Client: The target is L-xylulose reductase from Alteromonadales.

Target sequence: MGFDKTLLLGKTILITGAGKGIGKSCVQKCVDAGANIIAVARTKHDLEQLKQYAPSQIEIWPLDINSDAFYERLRGLSKLDGLLNNAGINRVAPMLEQTDENIDDVIAMNIRSVYRISQAALPALINSGAGAVVNMSSQMGFVGSPNRTLYCMSKHAVEGLTKALAVELATQNVRVNTVAPTFVETPMTKPMLENPDFKKFVYDMIPMKKIAQTDDVANACVFLLSELSAMITGTSIKIDGGWTAQ

Starting minibinder: GEEELQRDLRNLFEYMQDLYEDMMTRHDREVERLYEDGADNVEERAEELYRGYVEEFLRIFFRERSRILSK

Here is the predicted structure of the unmutated complex.
């Protein structure tokens, strides 16, 4: 299924965590739909490679989203039609083994940055007249499991922020939603999936008997960033092959 | 019983997803530090680090699956 190449024409969309994986796929899909992209990531090399996909449509910001420089530049935008908060981290440990450093890092990256980026971008999003925010969540934003308390807390926080902000901004025509994937096949996961025992294990666990690709997540992001979802705010699209429906 | 086994296997699936994300976060940070320190051959060193994570990921998977199946 192809995009209408004009679906996002004239829109400027900022994407964090844009250098790899889901973020990279989102940049490419939005560009294919006509958008101009501000691609944000820490690793300049990744962004330079990404820019070659559409040099005239991709502006790169090799900036730390926790830095003053990033926020100064973000607040300088007069117009922004879309925001994808995709950057995030995970630090897996049992509750009793979780460290203060990991707690601080996850809160700073997955919770505080999402709040602050949304806050800083909000004047430009309102000025768009049809602003859209998509927050990258996870199936962990809806369930709990052993050894993932910190990450689960952070993704539940993102789901809570999404609902609250959607209600607050409704009269200013800024929509706020999440996408919630499970395990996604990327070039980085592929060597693990080449192991036949692990591949069979993953295949057997997911109801659809296959793993989502980065494009499956990116397509949902494009939909939520577009006017096709004009009445959709405060909700989530799960991209998990039926995992959370069990 | 069979229900406990299936629950444990489901938990393992979710754990392996989260472990992968944790490892890739660590890898990204390590690669960034190599660039910041002006290290030579960053791409080659990044690949070596990544392969170590793949080996560890699979080692943990087999260990945990064996533990679950041996109950």
């Amino acid at each position: 299924m192809g995009f209408d190449k004009t679906l996002l024409l004239g829109k400027t969309i900022l994407i964090t965590g844009a250098g790899k994986g889901i973020g990279k796929s989102c940049v490419q899909k939005c560009v294919d739909a006509g958008a101009n992209i501000i691609a944000v990531a820490r690793t300049k090399h990744d962004l330079e490679q990404l820019k070659q996909y559409a040099p005239s449509q991709i502006e790169i910001w090799p900036l730390d989203i926790n830095s003053d420089a990033f926020y100064e530049r973000l607040r300088g935008l007069s117009k922004l039609d879309g925001l994808l908060n995709n950057a995030g981290i995970n630090r897996v440990a049992p509750m009793l083994e979780q460290t203060d450093e990991n707690i601080d890092d996850v809160i700073a990256m997955n919770i505080r940055s999402v709040y602050r980026i949304s806050q800083a971008a909000l004047p430009a999003l309102i000025n768009s007249g049809a602003g859209a925010v998509v927050n990258m969540s996870s199936q962990m934003g809806f369930v709990g499991s052993p050894n993932r308390t910190l990450y689960c807390m952070s993704k539940h926080a993102v789901e809570g922020l999404t609902k609250a902000l959607a209600v607050e901004l409704a009269t200013q025509n800024v929509r706020v939603n999440t996408v919630a994937p499970t395990f996604v096949e990327t070039p980085m996961t592929k060597p693990m999936l080449e192991n036949p025992d692990f591949k069979k294990f993953v295949y057997d666990m997911i109801p659809m008997k296959k793993i989502a690709q980065t494009d499956d997540v990116a397509n949902a992001c494009v939909f939520l960033l577009s006017e096709l979802s004009a009445m959709i705010t405060g909700t989530s699209i799960k991209i998990d092959g039926g995992w959370t429906a069990q | 019983g069979e229900e406990e086994l299936q629950r444990d296997l489901r938990n393992l699936f979710e754990y392996m997803q989260d472990l992968y994300e944790d490892m890739m976060t660590r890898h990204d940070r390590e690669v960034e530090r190599l660039y910041e320190d002006g290290a030579d051959n960053v791409e080659e060193r990044a690949e070596e680090l990544y392969r170590g994570y793949v080996e560890e990921f699979l080692r943990i998977f087999f260990r945990e699956r064996s533990r679950i199946l041996s109950k």

Consultant: All the structures and changes in binding discussed here come from computation, not measurement.

Client: Evaluate Y15D+E32D: is the binder better, worse or equivalent?

Consultant: Worse, by prediction. Binder residue 15 trades its contact with target V92 for a salt bridge to R148. Residue 32, now shorter, loses its salt bridge to target R42 and hydrogen bonds to T43. Either exchange could be responsible, and the starting sequence remains the working design.

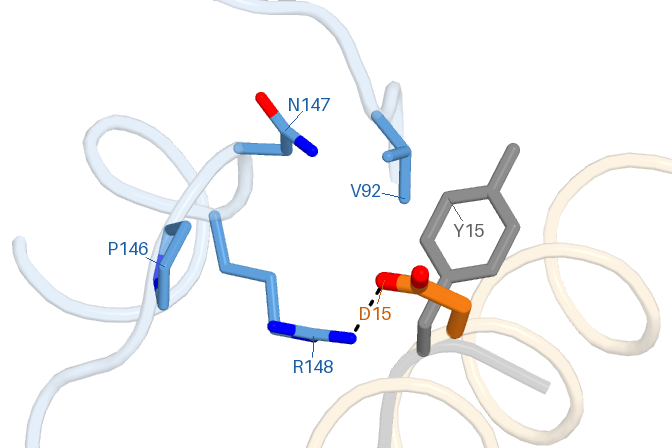
Y15D is shown with the old side chain in gray, the new one in orange, and target V92, P146, N147 and R148 in blue. Only one of the repeated predictions is pictured each time, with dashes for its possible hydrogen bonds; only those that persist from model to model count as bonds in the text.

Client: I'm worried Y50K might wreck binding. Should I be?

Consultant: No, it is predicted to enhance it. On the binder's second helix, lysine still lies against target M188 and P191, but the hydrogen bond moves from the backbone of M188 to that of P187. Elsewhere, target R91 gains a salt bridge with binder D22, which may help, although binder R26 also brings a like charge close. Y50K enters the working design.

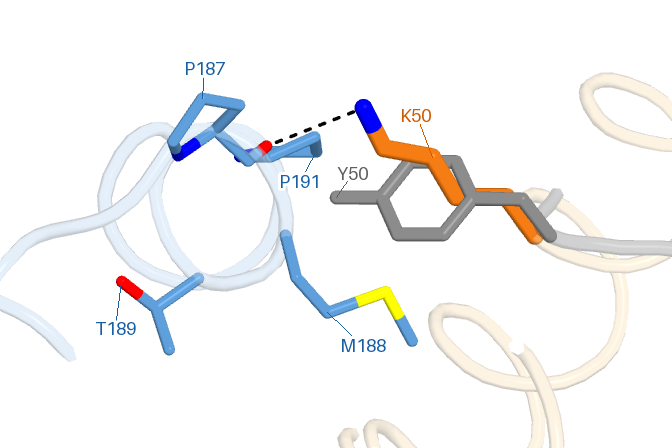
Y50K is shown beside target P187, M188, T189 and P191.

Client: Does the E14L+Y35R mutant bind more tightly or more loosely than the working design?

Consultant: Neither; it is expected to bind about as well. L14 gives up glutamate's hydrogen bonds to target S145 and W243 and its salt bridge to R148, but nestles among those residues, Q139 and M140. R35 keeps target H45 and loses T43, and binder D22 loses its salt bridge. This pair is set aside.

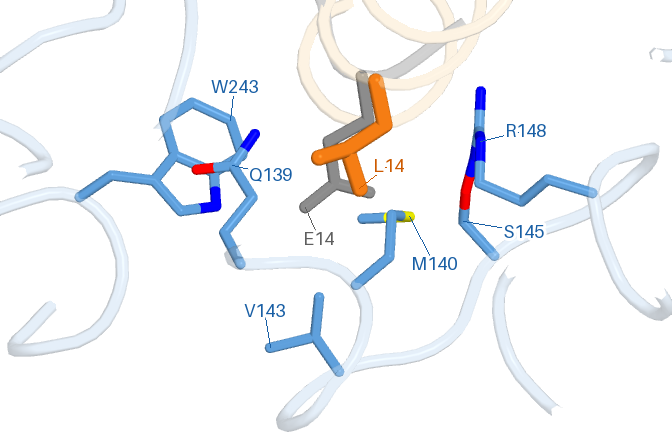
E14L is shown among target Q139, M140, S145, R148 and W243.

Client: Does L9Y strengthen the binder's hold?

Consultant: No, predicted binding stays roughly where it was. Early in the first helix, tyrosine touches target F201 and M205 just as leucine does, so the ring apparently adds little. L9 stays.

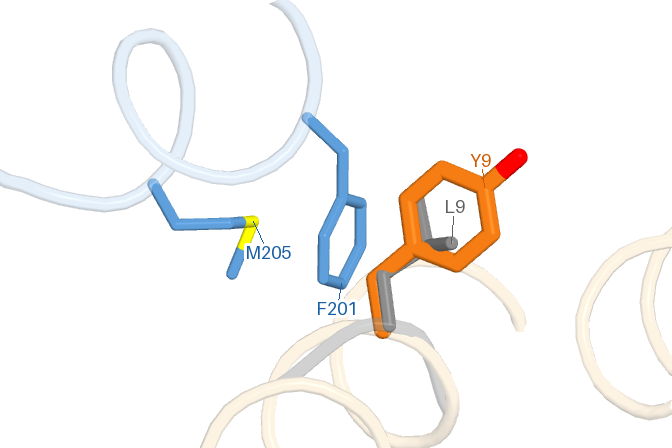
L9Y is shown against target F201 and M205.

Client: How does E14L+M24E rate: better, worse or equivalent?

Consultant: Better, in the predictions. L14 again settles against target Q139, M140, S145, R148 and W243. E24 keeps methionine's contact with target M188 and adds a hydrogen bond to T186, while binder N11 gains one to target S145. The earlier neutral result with E14L hints that M24E matters, but neither mutation appears alone. Both are carried forward.

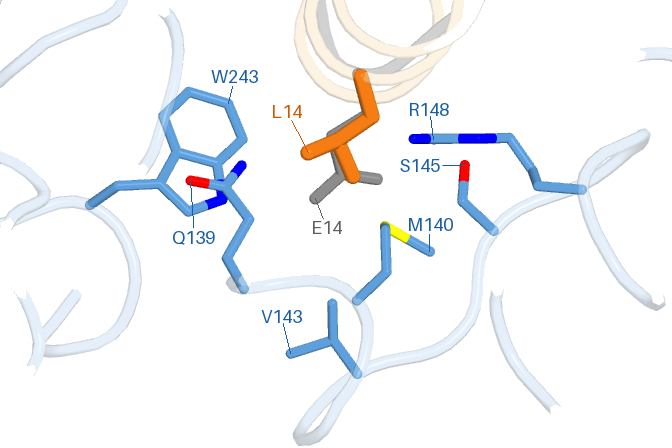
E14L is shown with target Q139, M140, V143, S145, R148 and W243.

Client: Should I worry that Y35F+K50V will damage binding?

Consultant: No, the modelled binding is about the same. F35 still touches target H45 and V50 still touches target M188, but the hydrogen bonds to H45 and the P187 backbone disappear. Those bonds seem dispensable, which cautions against crediting the Y50K gain to the P187 bond. The working design keeps Y35 and K50.

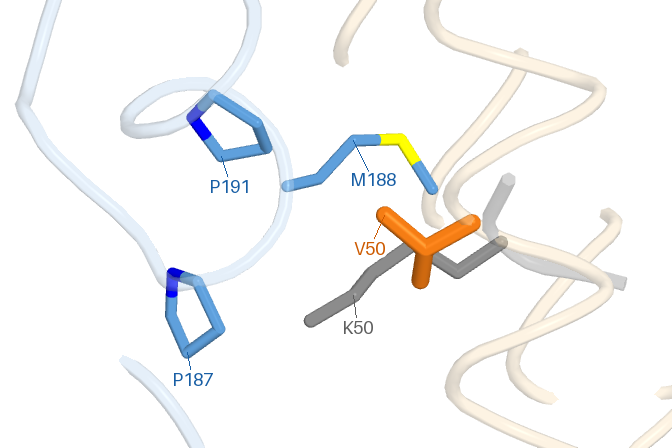
K50V is shown near target P187, M188 and P191.

Client: Is the E32Y mutant tighter or looser than the working design?

Consultant: Neither, as computed. Tyrosine forfeits the salt bridge to target R42 but rests against R42 and T43, which may compensate. E32 is retained.

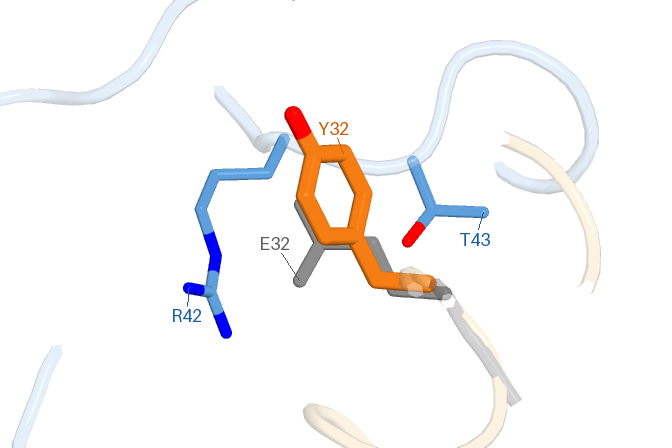
E32Y is shown beside target R42 and T43.

Client: Does R10G+R26A improve the grip on the target?

Consultant: No, predicted binding gets weaker. Binder R10 lies along target M205 and W243, which glycine hardly reaches, and glycine also tends to destabilize helices. A26 loses contact with target R91, and binder D22 and T25 lose their bonds to it too. The two mutations' effects cannot be separated, and neither is kept.

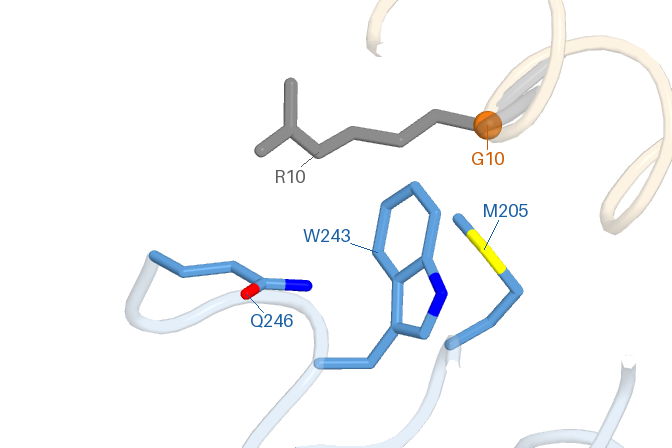
R10G is shown with target M205, W243 and Q246.

Client: Evaluate F61P: better, worse or equivalent?

Consultant: Far worse, by prediction. The binder's F61 ring covers target D197, F198 and F201, whereas proline makes no lasting contact. Proline also lacks a backbone NH and probably distorts the second helix. F61 stays.

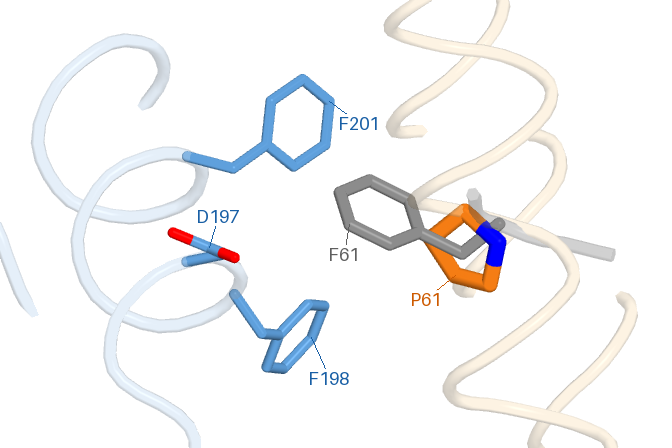
F61P is shown opposite target D197, F198 and F201.

Client: I'm concerned E21S could spoil binding. Is that likely?

Consultant: No, it seems to leave predicted binding alone. Binder E21 hydrogen bonds to target N90 and Y151, while serine merely touches N90. Those bonds may only just repay the cost of taking a carboxylate out of water. The working design is unchanged.

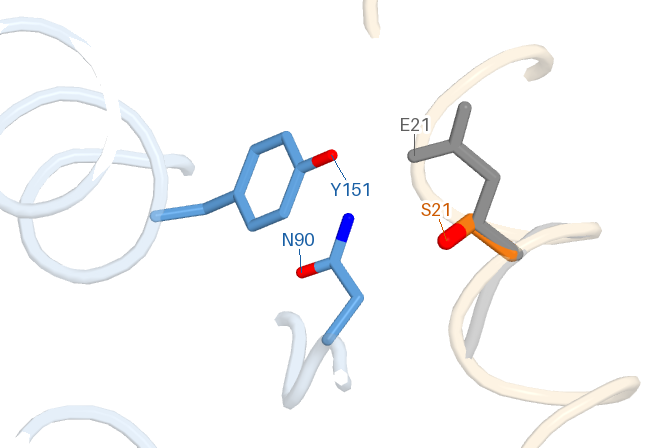
E21S is shown near target N90 and Y151.

Client: Does L14D+E24W bind more tightly or more loosely than the working design?

Consultant: More loosely, according to the predictions. D14 hydrogen bonds to target Q139 and W243 and pairs with R148, but loses much of leucine's snug fit. W24 touches target K20 and M188 and gives up the T186 hydrogen bond. Burying a charge at 14 or losing that bond at 24 could each be costly. Both mutations are dropped.

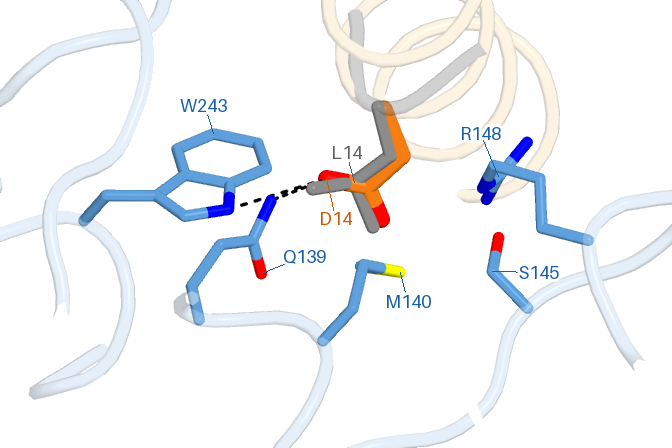
L14D is shown among target Q139, M140, S145, R148 and W243.

Client: Does F13Y strengthen binding?

Consultant: No, computed binding holds about level. The ring keeps its place among target F183, F201, V202, M205, I206 and W243. The new hydroxyl bonds to target T182 and the F183 backbone, perhaps just offsetting the cost of its burial. F13 remains.

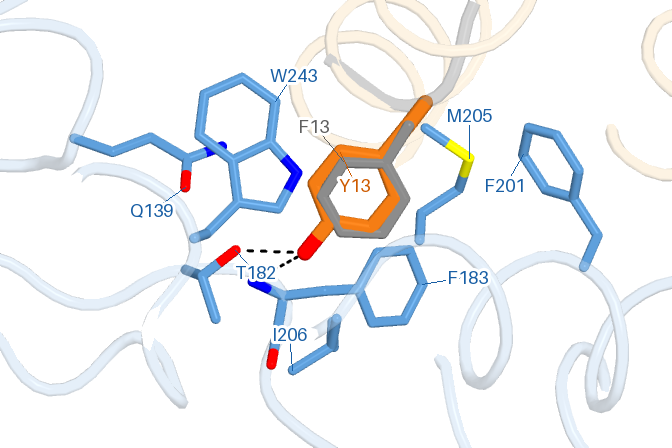
F13Y is shown with target T182, F183, F201, M205, I206 and W243.

Client: Is the D18S mutant better, worse or equivalent?

Consultant: Equivalent, as modelled. Serine loses the salt bridge to target R148 and the contact with Y151, yet still hydrogen bonds to N90 and touches R148. A small polar residue appears sufficient, though the working design keeps D18.

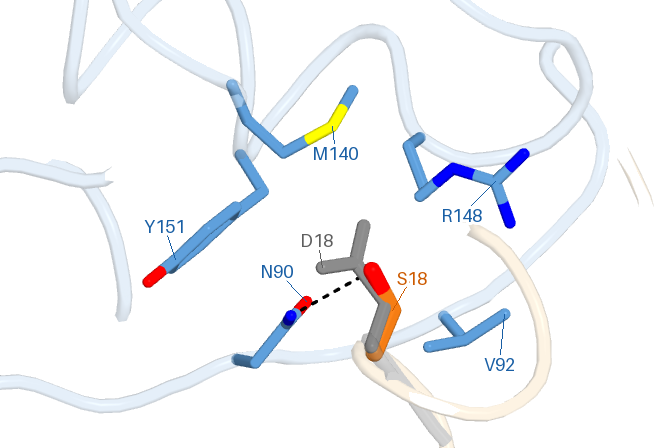
D18S is shown beside target N90, R148 and Y151.

Client: Should I be worried about F13I?

Consultant: Yes, binding is predicted to worsen sharply. Isoleucine still meets target F201, V202, M205 and W243, but no longer reaches F183 or I206. Since tyrosine is tolerated, this pocket seems to need the reach and flat shape of an aromatic ring as well as hydrophobicity. The mutation is rejected.

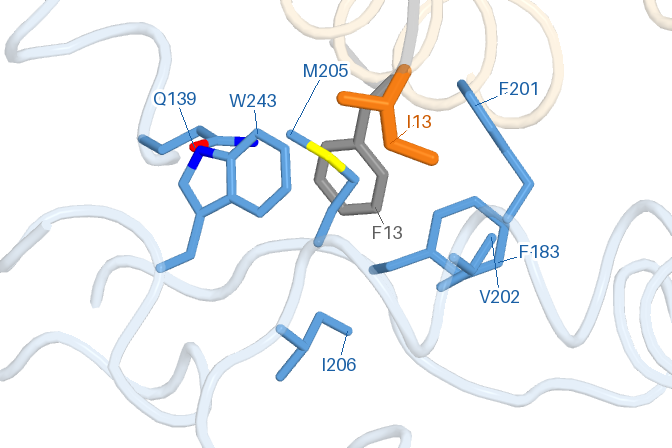
F13I is shown among target F183, F201, V202, M205, I206 and W243.

Client: Does the Y20A mutant hold on more tightly or more loosely?

Consultant: More tightly than the working design, by prediction. Alanine keeps contact with target F183 but loses T189, M192 and a hydrogen bond to the V184 backbone, while binder E21 gains contact with target N90 and Y151. The contacts don't clearly explain the gain, though tyrosine's bulk may have hindered the helix from seating. Y20A is carried forward.

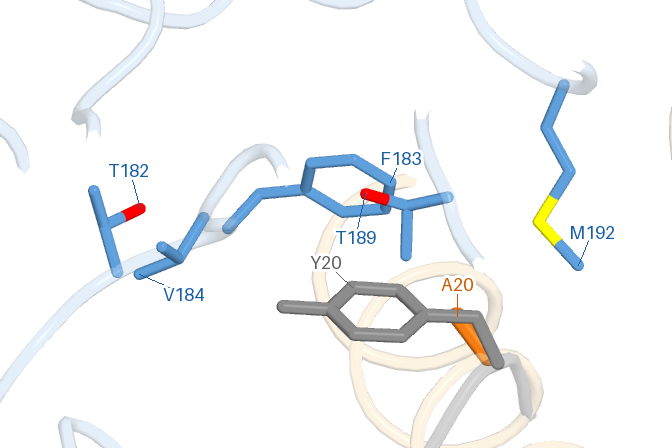
Y20A is shown near target F183, V184, T189 and M192.

Client: Does R29Y+F57D make the hold stronger?

Consultant: No, it is expected to weaken. Y29 removes a positive charge near target R42 but only grazes that residue. Binder F57 rests on target M192 and F198, whereas aspartate loses F198 and puts a charge on a greasy surface. That is a plausible cause, though no mutant isolates it. Neither mutation is kept.

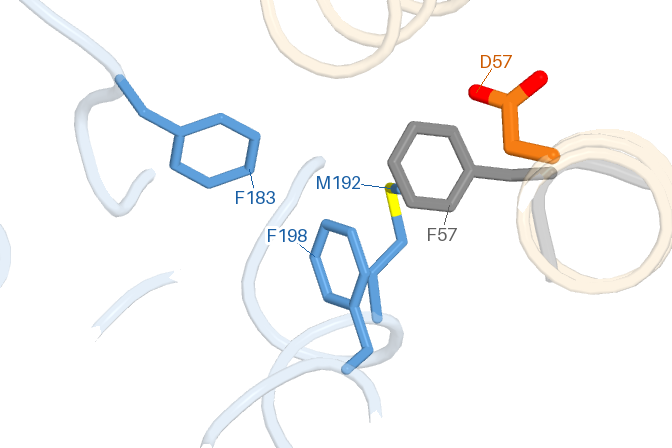
F57D is shown with target F183, M192 and F198.

Client: Evaluate L12F+F61Y: better, worse or equivalent?

Consultant: Equivalent, in the predictions. F12 touches target F201 as leucine does. Y61 preserves the ring's contacts and adds hydrogen bonding to target D197, which also pairs with binder R65. However, binder L9 and M16 lose target F201 and F198 respectively, so gains and losses may cancel. L12 and F61 stay.

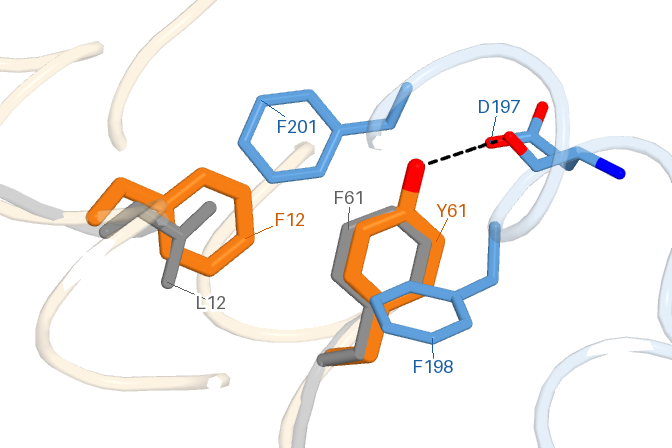
L12F+F61Y is shown against target D197, F198 and F201.

Client: I'm worried D28E might hurt binding. Should I be?

Consultant: No, predicted binding hardly moves. Binder D28 forms a salt bridge with target K20, while the longer glutamate only brushes it, suggesting that the bridge contributes little. D28 is retained.

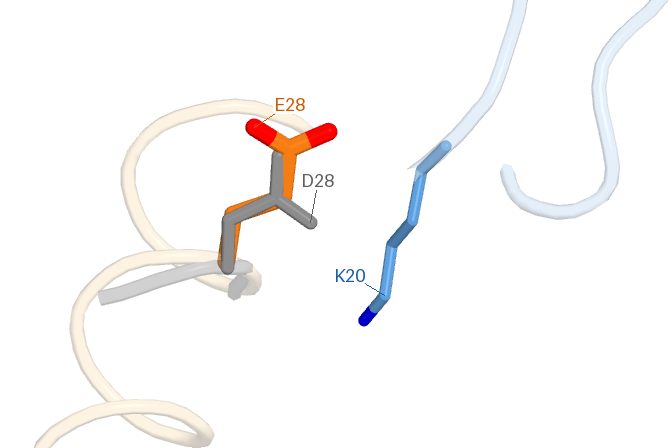
D28E is shown beside target K20.

Client: Which design ranks highest overall?

Consultant: The one carrying E14L+Y20A+M24E+Y50K. It is predicted to bind far better than the start, with a confidently modelled interface.

Its sequence: GEEELQRDLRNLFLYMQDLAEDMETRHDREVERLYEDGADNVEERAEELKRGYVEEFLRIFFRERSRILSK

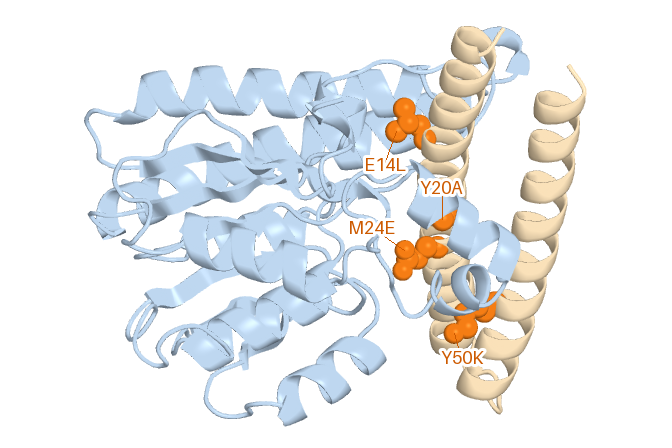
The whole final complex is shown with the target in pale blue, the binder in pale orange, and side chains that differ from the start as orange spheres.

Client: What does this target want from a binder?

Consultant: Above all, the predictions favor aromatic rings against its hydrophobic surface. Binder position 13 does well with phenylalanine or tyrosine, reaching target F183 and I206. On the second helix, they favor a ring at 61 against target F198 and F201, and probably a hydrophobic residue at 57 against target M192 and F198.

They prefer alanine to tyrosine at binder position 20, and lysine to tyrosine at 50, where valine also serves in a paired mutant. They favor the combination of leucine at 14, beside target M140 and W243, and glutamate at 24, bonding to target T186. The charged side chains at binder positions 18, 21, 28 and 32 each tolerate a replacement, and extra hydrogen bonds do not reliably help.

The predictions argue most strongly against isoleucine at 13 and proline at 61. With less certainty, because the evidence comes from paired mutations, they also disfavor glycine at 10, tryptophan at 24, and aspartate in place of the binder's hydrophobic side chains at 14, 15 or 57.